Client: What is the target, and where does the binder sit?

Consultant: It is a GIY-YIG domain-containing protein, possibly just one domain of it. The binder, a nanobody, is modelled against a beta strand and the neighbouring helices and loops. All structures and binding outcomes here are computed estimates, and none has been measured.

Client: The target sequence is: MPFFCYIVECSDGTFYTGWTTDPPRREKQHNAGKGARYTSTRRPVKLVYLEEQPDKISALKRELAIKALKREQKKKLIGK

The starting nanobody is: QVQLVESGGGLVQAGGSLRLSCGASGTIFRISTWGWYRQASGKQRELVASIANKYYANYADSVKGRFTISRDNAKNTVYLQMNSLKPEDTAVYYCKAFQLRGSTLDVYWGQGTQVTVSS

Consultant: Numbering runs sequentially along each chain, with no antibody scheme. The target's strand from Leu47 to Gln53 faces the nanobody's three CDR loops and some of its framework.

Client: In the first step, which way does Ala52→Tyr move binding?

Consultant: Sharply downward, by prediction. The binder's Ala52, in CDR2, rests against target Tyr49 and Glu51, and with tyrosine no reliable complex emerges. There is probably no room for a ring so close to the strand.

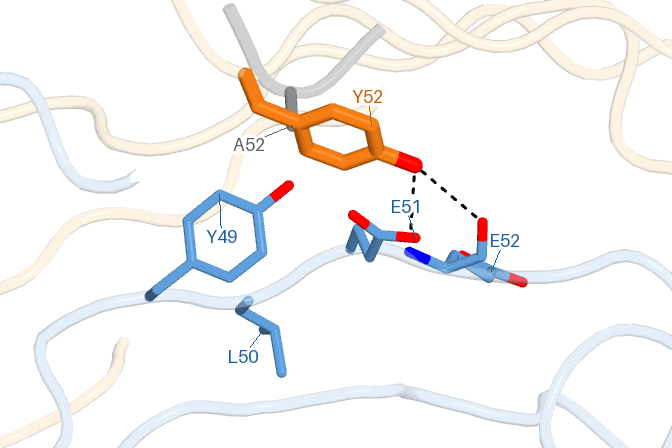
Ala52→Tyr near target Tyr49, Leu50, Glu51 and Glu52, with the old side chain gray, the new one orange and target residues blue. In every panel, a dashed line is a polar contact in that particular model; a bond that most other predictions lack is treated as absent in the text.

Client: Is Thr33→Tyr better, worse or the same as the starting design?

Consultant: Worse, as modelled. In CDR1, Thr33 hydrogen-bonds to the backbone of target Leu50. Tyrosine instead lies against target Glu51 and Glu52, and binder Ser50 loses its bond to the Glu52 backbone. The larger residue seems to disturb the close approach to the strand.

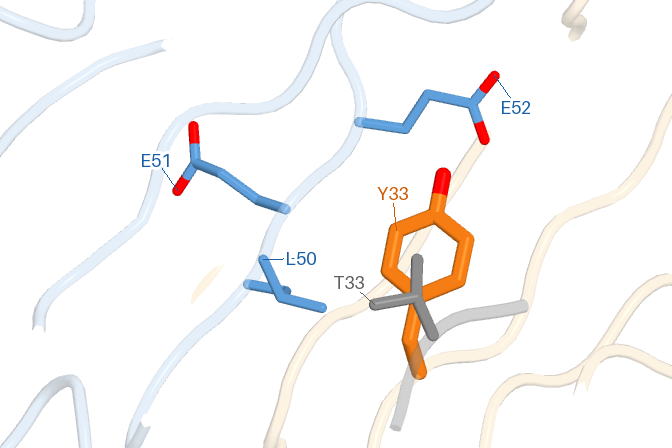
Thr33→Tyr beside target Leu50, Glu51 and Glu52.

Client: Is it true, as my colleague thinks, that Phe98→Asn binds more poorly?

Consultant: No, it is predicted to bind more strongly. Phe98, in CDR3, packs against target Phe4 and Glu52. Asparagine keeps the Phe4 contact and hydrogen-bonds to Glu52, so a compact amide plausibly suits that carboxylate better than a nonpolar ring. This becomes the working design.

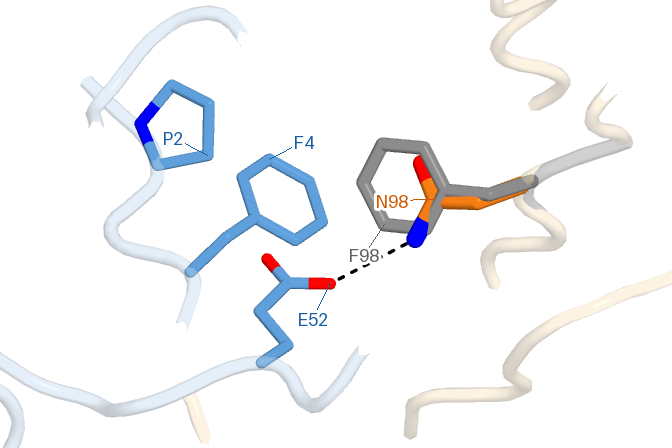
Phe98→Asn with target Pro2, Phe4 and Glu52.

Client: What direction does binding take with Leu105→Tyr?

Consultant: Predicted binding deteriorates greatly. Leu105, in CDR3, lies against Pro23 and Pro24 on a target helix, while the tyrosine variant has no dependable placement. That nonpolar patch may not accommodate a longer, rigid side chain.

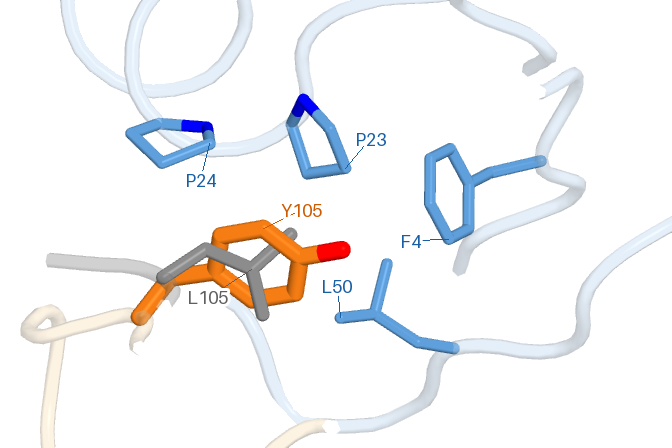
Leu105→Tyr near target Phe4, Pro23, Pro24 and Leu50.

Client: How does Ala52→His/Leu105→Trp compare with the working design?

Consultant: It is computed to be far worse. Rings replace the alanine against target Tyr49 and the leucine against the prolines, and no convincing complex forms. Either could be responsible, since tyrosine alone did similar damage at each position.

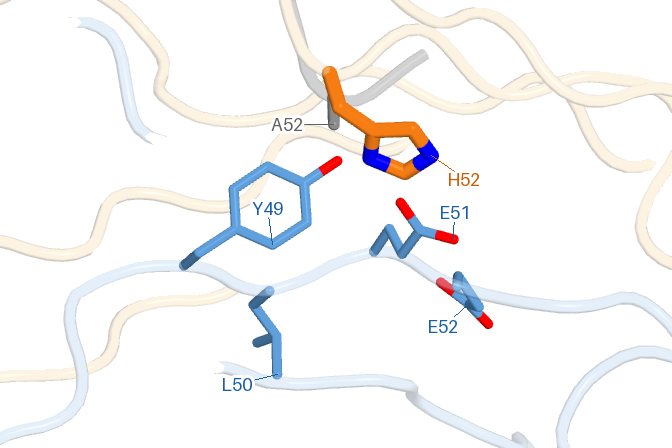
Ala52→His near target Tyr49, Leu50, Glu51 and Glu52.

Client: My colleague expects weaker binding from Lys54→Thr. Is that so?

Consultant: No, modelled binding is stronger. Lys54, in CDR2, has no consistent partner, whereas threonine packs against target Leu77 and hydrogen-bonds to its backbone, a bond previously made by binder Asn53. Binder Tyr56 also switches its hydrogen bond from target Gln53 to Arg62. A short residue offering both a hydroxyl and a methyl appears to suit this helix end. The working design keeps it.

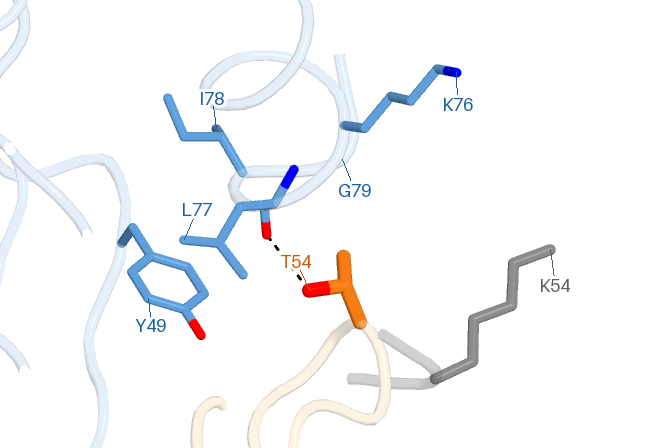
Lys54→Thr with target Tyr49, Lys76, Leu77, Ile78 and Gly79.

Client: Which way does Leu100→Ile/Leu105→Ile shift binding?

Consultant: Steeply downward, in the prediction. These CDR3 leucines cover target Leu47 and the proline pair, respectively, and the variant finds no reliable position. Isoleucine is equally greasy but branches nearer the backbone, so shape probably matters at one or both sites.

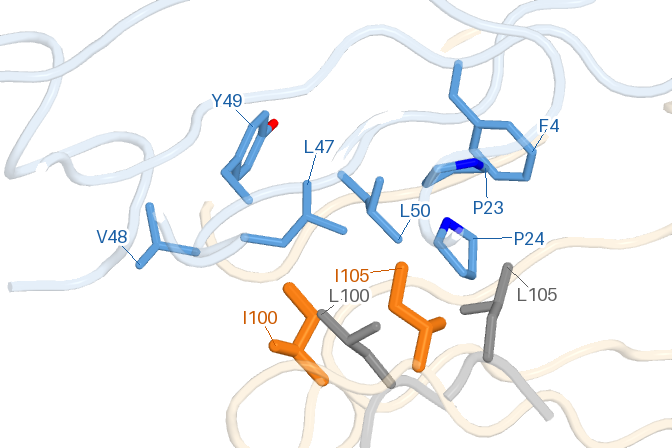
Leu100→Ile/Leu105→Ile near target Phe4, Pro23, Pro24 and Leu47 through Leu50.

Client: Is Tyr59→Trp/Leu105→Val better, worse or the same?

Consultant: Much worse, as computed. At binder position 59, in CDR2, either ring only grazes target Pro54. Valine keeps Pro24 and touches target Leu50 but loses Pro23, while binder Tyr56 loses its bond to Arg62 and its packing on Leu77. Valine may be too short to cover both prolines, though the substitutions cannot be separated.

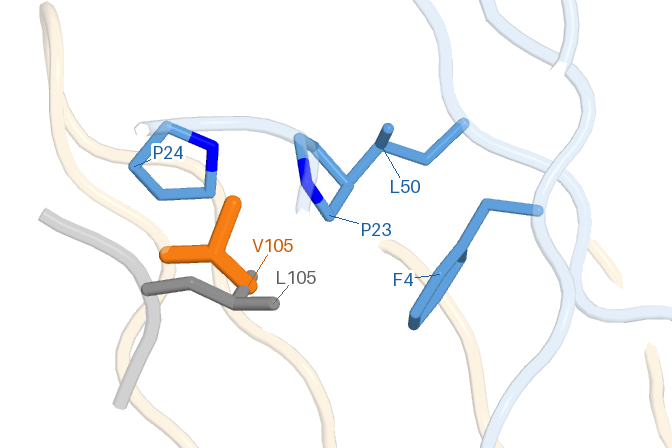
Leu105→Val with target Phe4, Pro23, Pro24 and Leu50.

Client: Does Ser32→Leu bind more poorly, as my colleague suspects?

Consultant: Yes, it is predicted to be far poorer. Ser32, in CDR1, has no lasting target contact, and leucine merely brushes target Leu50. Elsewhere, binder Ser50, Asn58 and Leu100 lose packing against target Glu52, Gln53 and Leu47, respectively. The added bulk may shift the binder along the strand.

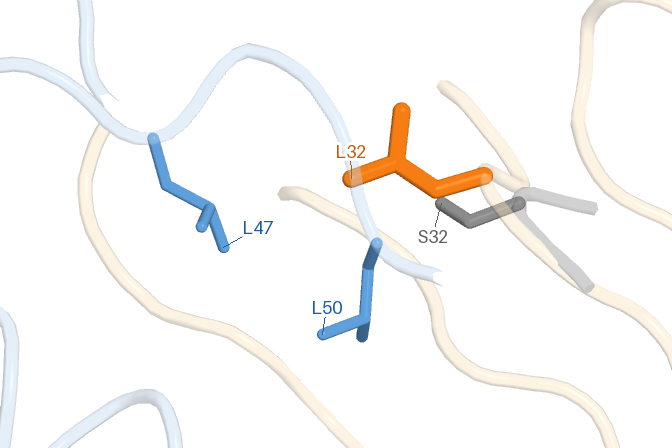
Ser32→Leu near target Leu47 and Leu50.

Client: What is the direction of any change with Lys96→Phe?

Consultant: Expected binding falls steeply. Lys96, at the base of CDR3, forms a salt bridge with target Glu52. Phenylalanine cannot, and the binder adopts a different pose with the ring against target Gly79. The charge pair likely helps set the binder's orientation.

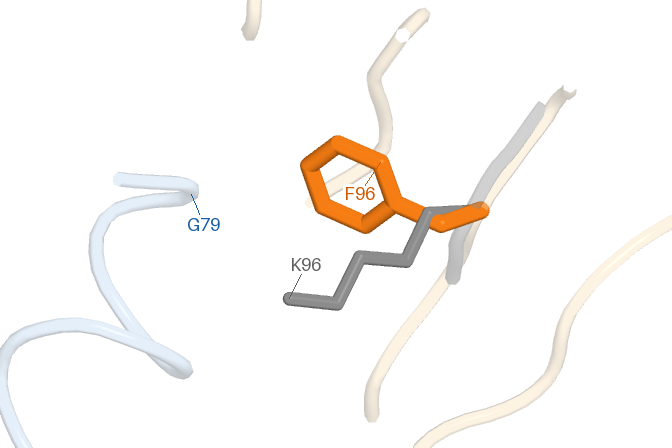
Lys96→Phe with target Gly79, the old binder laid onto the new pose.

Client: Where does Asn58→His stand against the working design?

Consultant: Far worse, by prediction. Asn58, in CDR2, packs against and hydrogen-bonds to target Gln53. Histidine does both and also reaches target Pro54, so the contacts do not explain the drop.

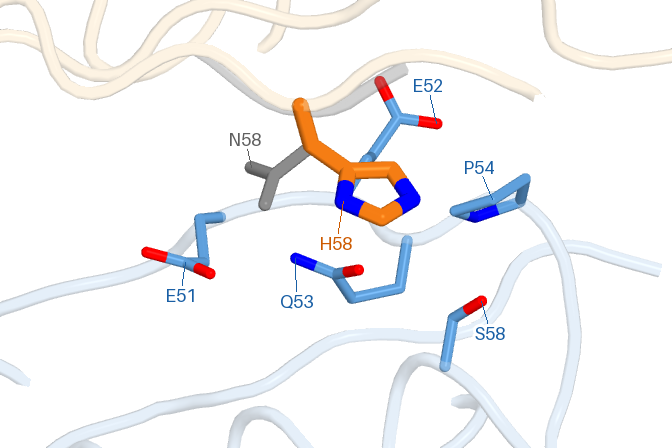
Asn58→His with target Glu51, Glu52, Gln53, Pro54 and Ser58.

Client: My colleague thinks Tyr59→Ile binds more poorly. Do you agree?

Consultant: Yes, modelled binding is weaker. Isoleucine gives up tyrosine's faint contact with target Pro54, and binder Tyr56 loses its Arg62 bond and Leu77 packing. Tryptophan here came with the same Tyr56 losses, so Tyr59 may help position CDR2.

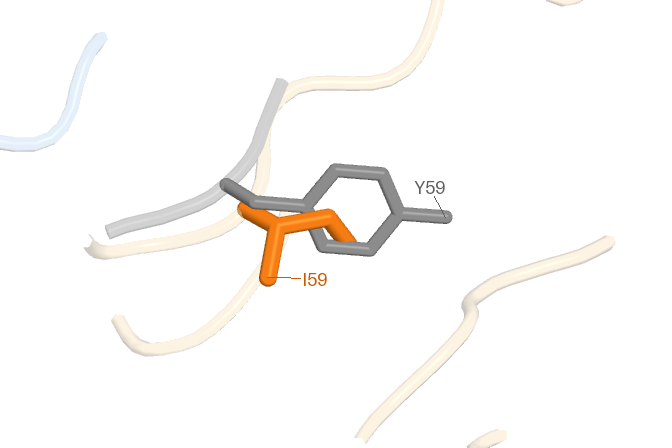
Tyr59→Ile, with no target residue close enough to be drawn.

Client: Does Tyr59→Val/Ser103→Val move binding up, down or neither?

Consultant: Down by a wide margin, as computed. Ser103, in CDR3, hydrogen-bonds to Glu27 on a target helix. Valine has no hydroxyl and only skims Glu27 and Pro24, while the valine at 59 makes no regular target contact. Both changes may contribute.

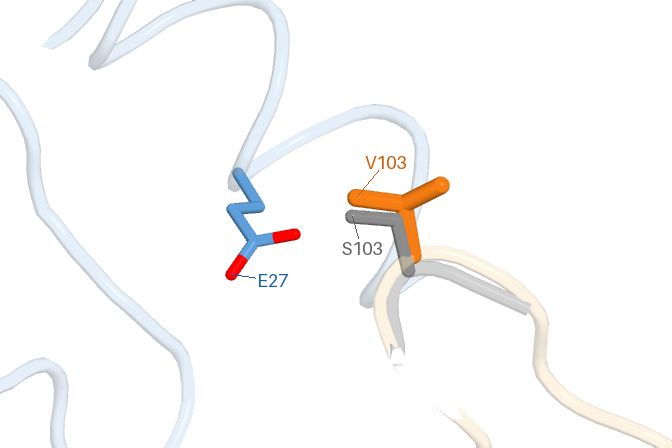
Ser103→Val beside target Glu27.

Client: Is Asn58→Ala/Thr104→Ile better, worse or the same?

Consultant: Better, by prediction. Alanine gives up the bond to target Gln53 and only lightly touches Glu52, Gln53 and Pro54. At 104, in CDR3, isoleucine grazes target Pro24 just as threonine does. Binder Leu100 gains packing on target Leu50, although Tyr56 loses its Arg62 bond and Leu77 contact, so those Tyr56 contacts are not essential. A smaller residue at 58 might ease the fit, but neither substitution can take sole credit. Both enter the working design.

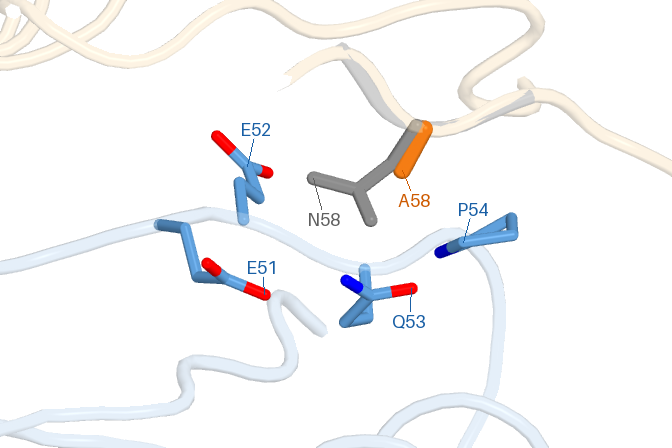
Asn58→Ala with target Glu51, Glu52, Gln53 and Pro54.

Client: Is my colleague right that Ser50→Ala/Ala52→Leu binds more poorly?

Consultant: Yes, far more poorly, as modelled. Ser50, in CDR2, hydrogen-bonds to the backbone of target Glu52, and Ala52 sits against target Tyr49. The variant yields no trustworthy complex. Losing the hydroxyl could matter, as could crowding at 52, which would fit the tyrosine and histidine results.

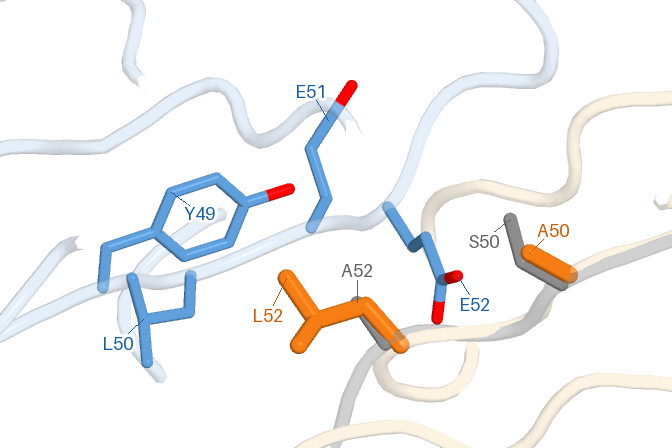
Ser50→Ala/Ala52→Leu near target Tyr49, Leu50, Glu51 and Glu52.

Client: Which direction does Tyr56→Ser/Ser103→Asp take binding?

Consultant: Predicted binding deteriorates markedly. Tyr56, in CDR2, packs against target Glu51 and Arg62, whereas serine hydrogen-bonds to both and to Tyr49. Binder Thr54 loses its hold on target Leu77. Aspartate at 103 replaces the hydrogen bond to Glu27 with a nearby like charge. Repulsion and lost ring packing are both plausible causes, and the new bonds do not compensate.

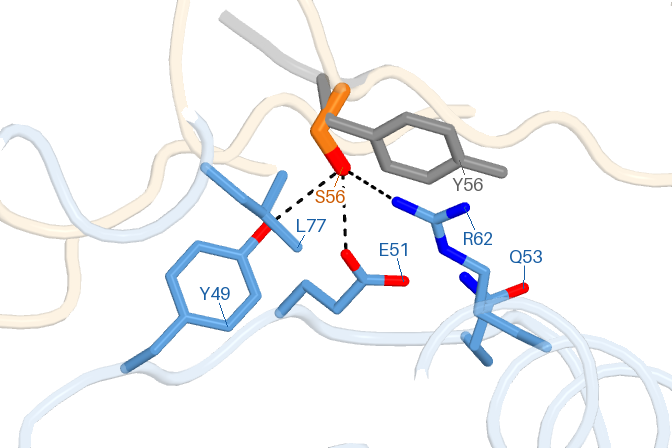
Tyr56→Ser with target Tyr49, Glu51, Gln53, Arg62 and Leu77.

Client: How does Asn98→Trp compare with the working design?

Consultant: It is computed to be much worse. Tryptophan still touches target Phe4 and hydrogen-bonds to Glu52, but binder Leu100 comes away from target Leu47 and Leu50. Since asparagine also outdoes phenylalanine, small size probably matters here alongside the hydrogen bond.

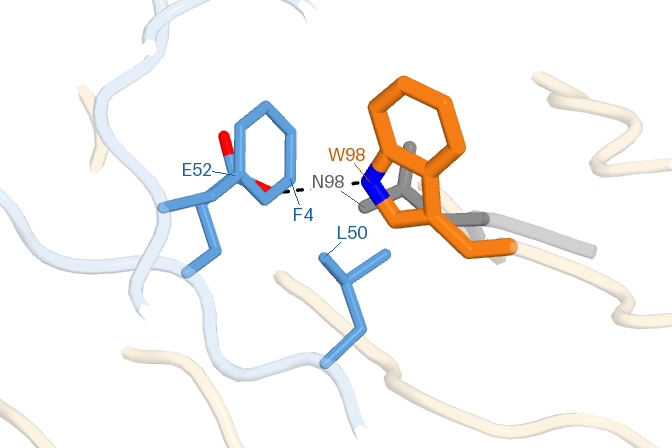
Asn98→Trp with target Phe4, Leu50 and Glu52.

Client: Which design is best overall?

Consultant: The one carrying Lys54→Thr/Asn58→Ala/Phe98→Asn/Thr104→Ile. It is predicted to bind far better than the start, with a confidently modelled interface.

Its sequence is: QVQLVESGGGLVQAGGSLRLSCGASGTIFRISTWGWYRQASGKQRELVASIANTYYAAYADSVKGRFTISRDNAKNTVYLQMNSLKPEDTAVYYCKANQLRGSILDVYWGQGTQVTVSS

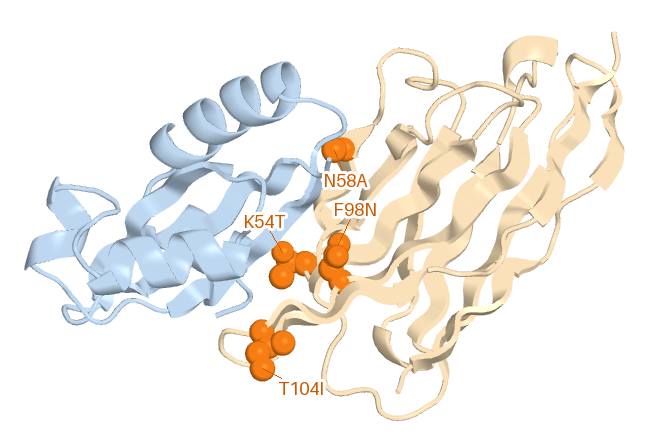
The whole final complex, with the target pale blue, the binder pale orange and side chains that differ from the start as orange spheres.

Client: What does this target want from a binder?

Consultant: The predictions favor a polar cluster around target Glu52: Lys96 for the salt bridge, Tyr37 and a compact Asn98 for hydrogen bonds, and Ser50 for the backbone. Along the strand, they favor small binder residues, namely Ser32, Thr33 and Ala52, and also Ala58 when paired with Ile104.

On one flank, the modelled interface uses binder Thr54 against target Leu77 and Tyr56 against Glu51 and Arg62, with Tyr59 best left in place. On the other, it uses binder Leu100 over target Leu47 and Leu50, Leu105 over the two prolines, and the Ser103 hydroxyl toward Glu27.

The predictions argue against bulk at binder positions 32, 33, 52 and 98, histidine at 58, and losing the charge at 96. Replacing Leu105 or Ser103 also looks risky, especially with an acid facing Glu27, though most of that evidence comes from paired substitutions.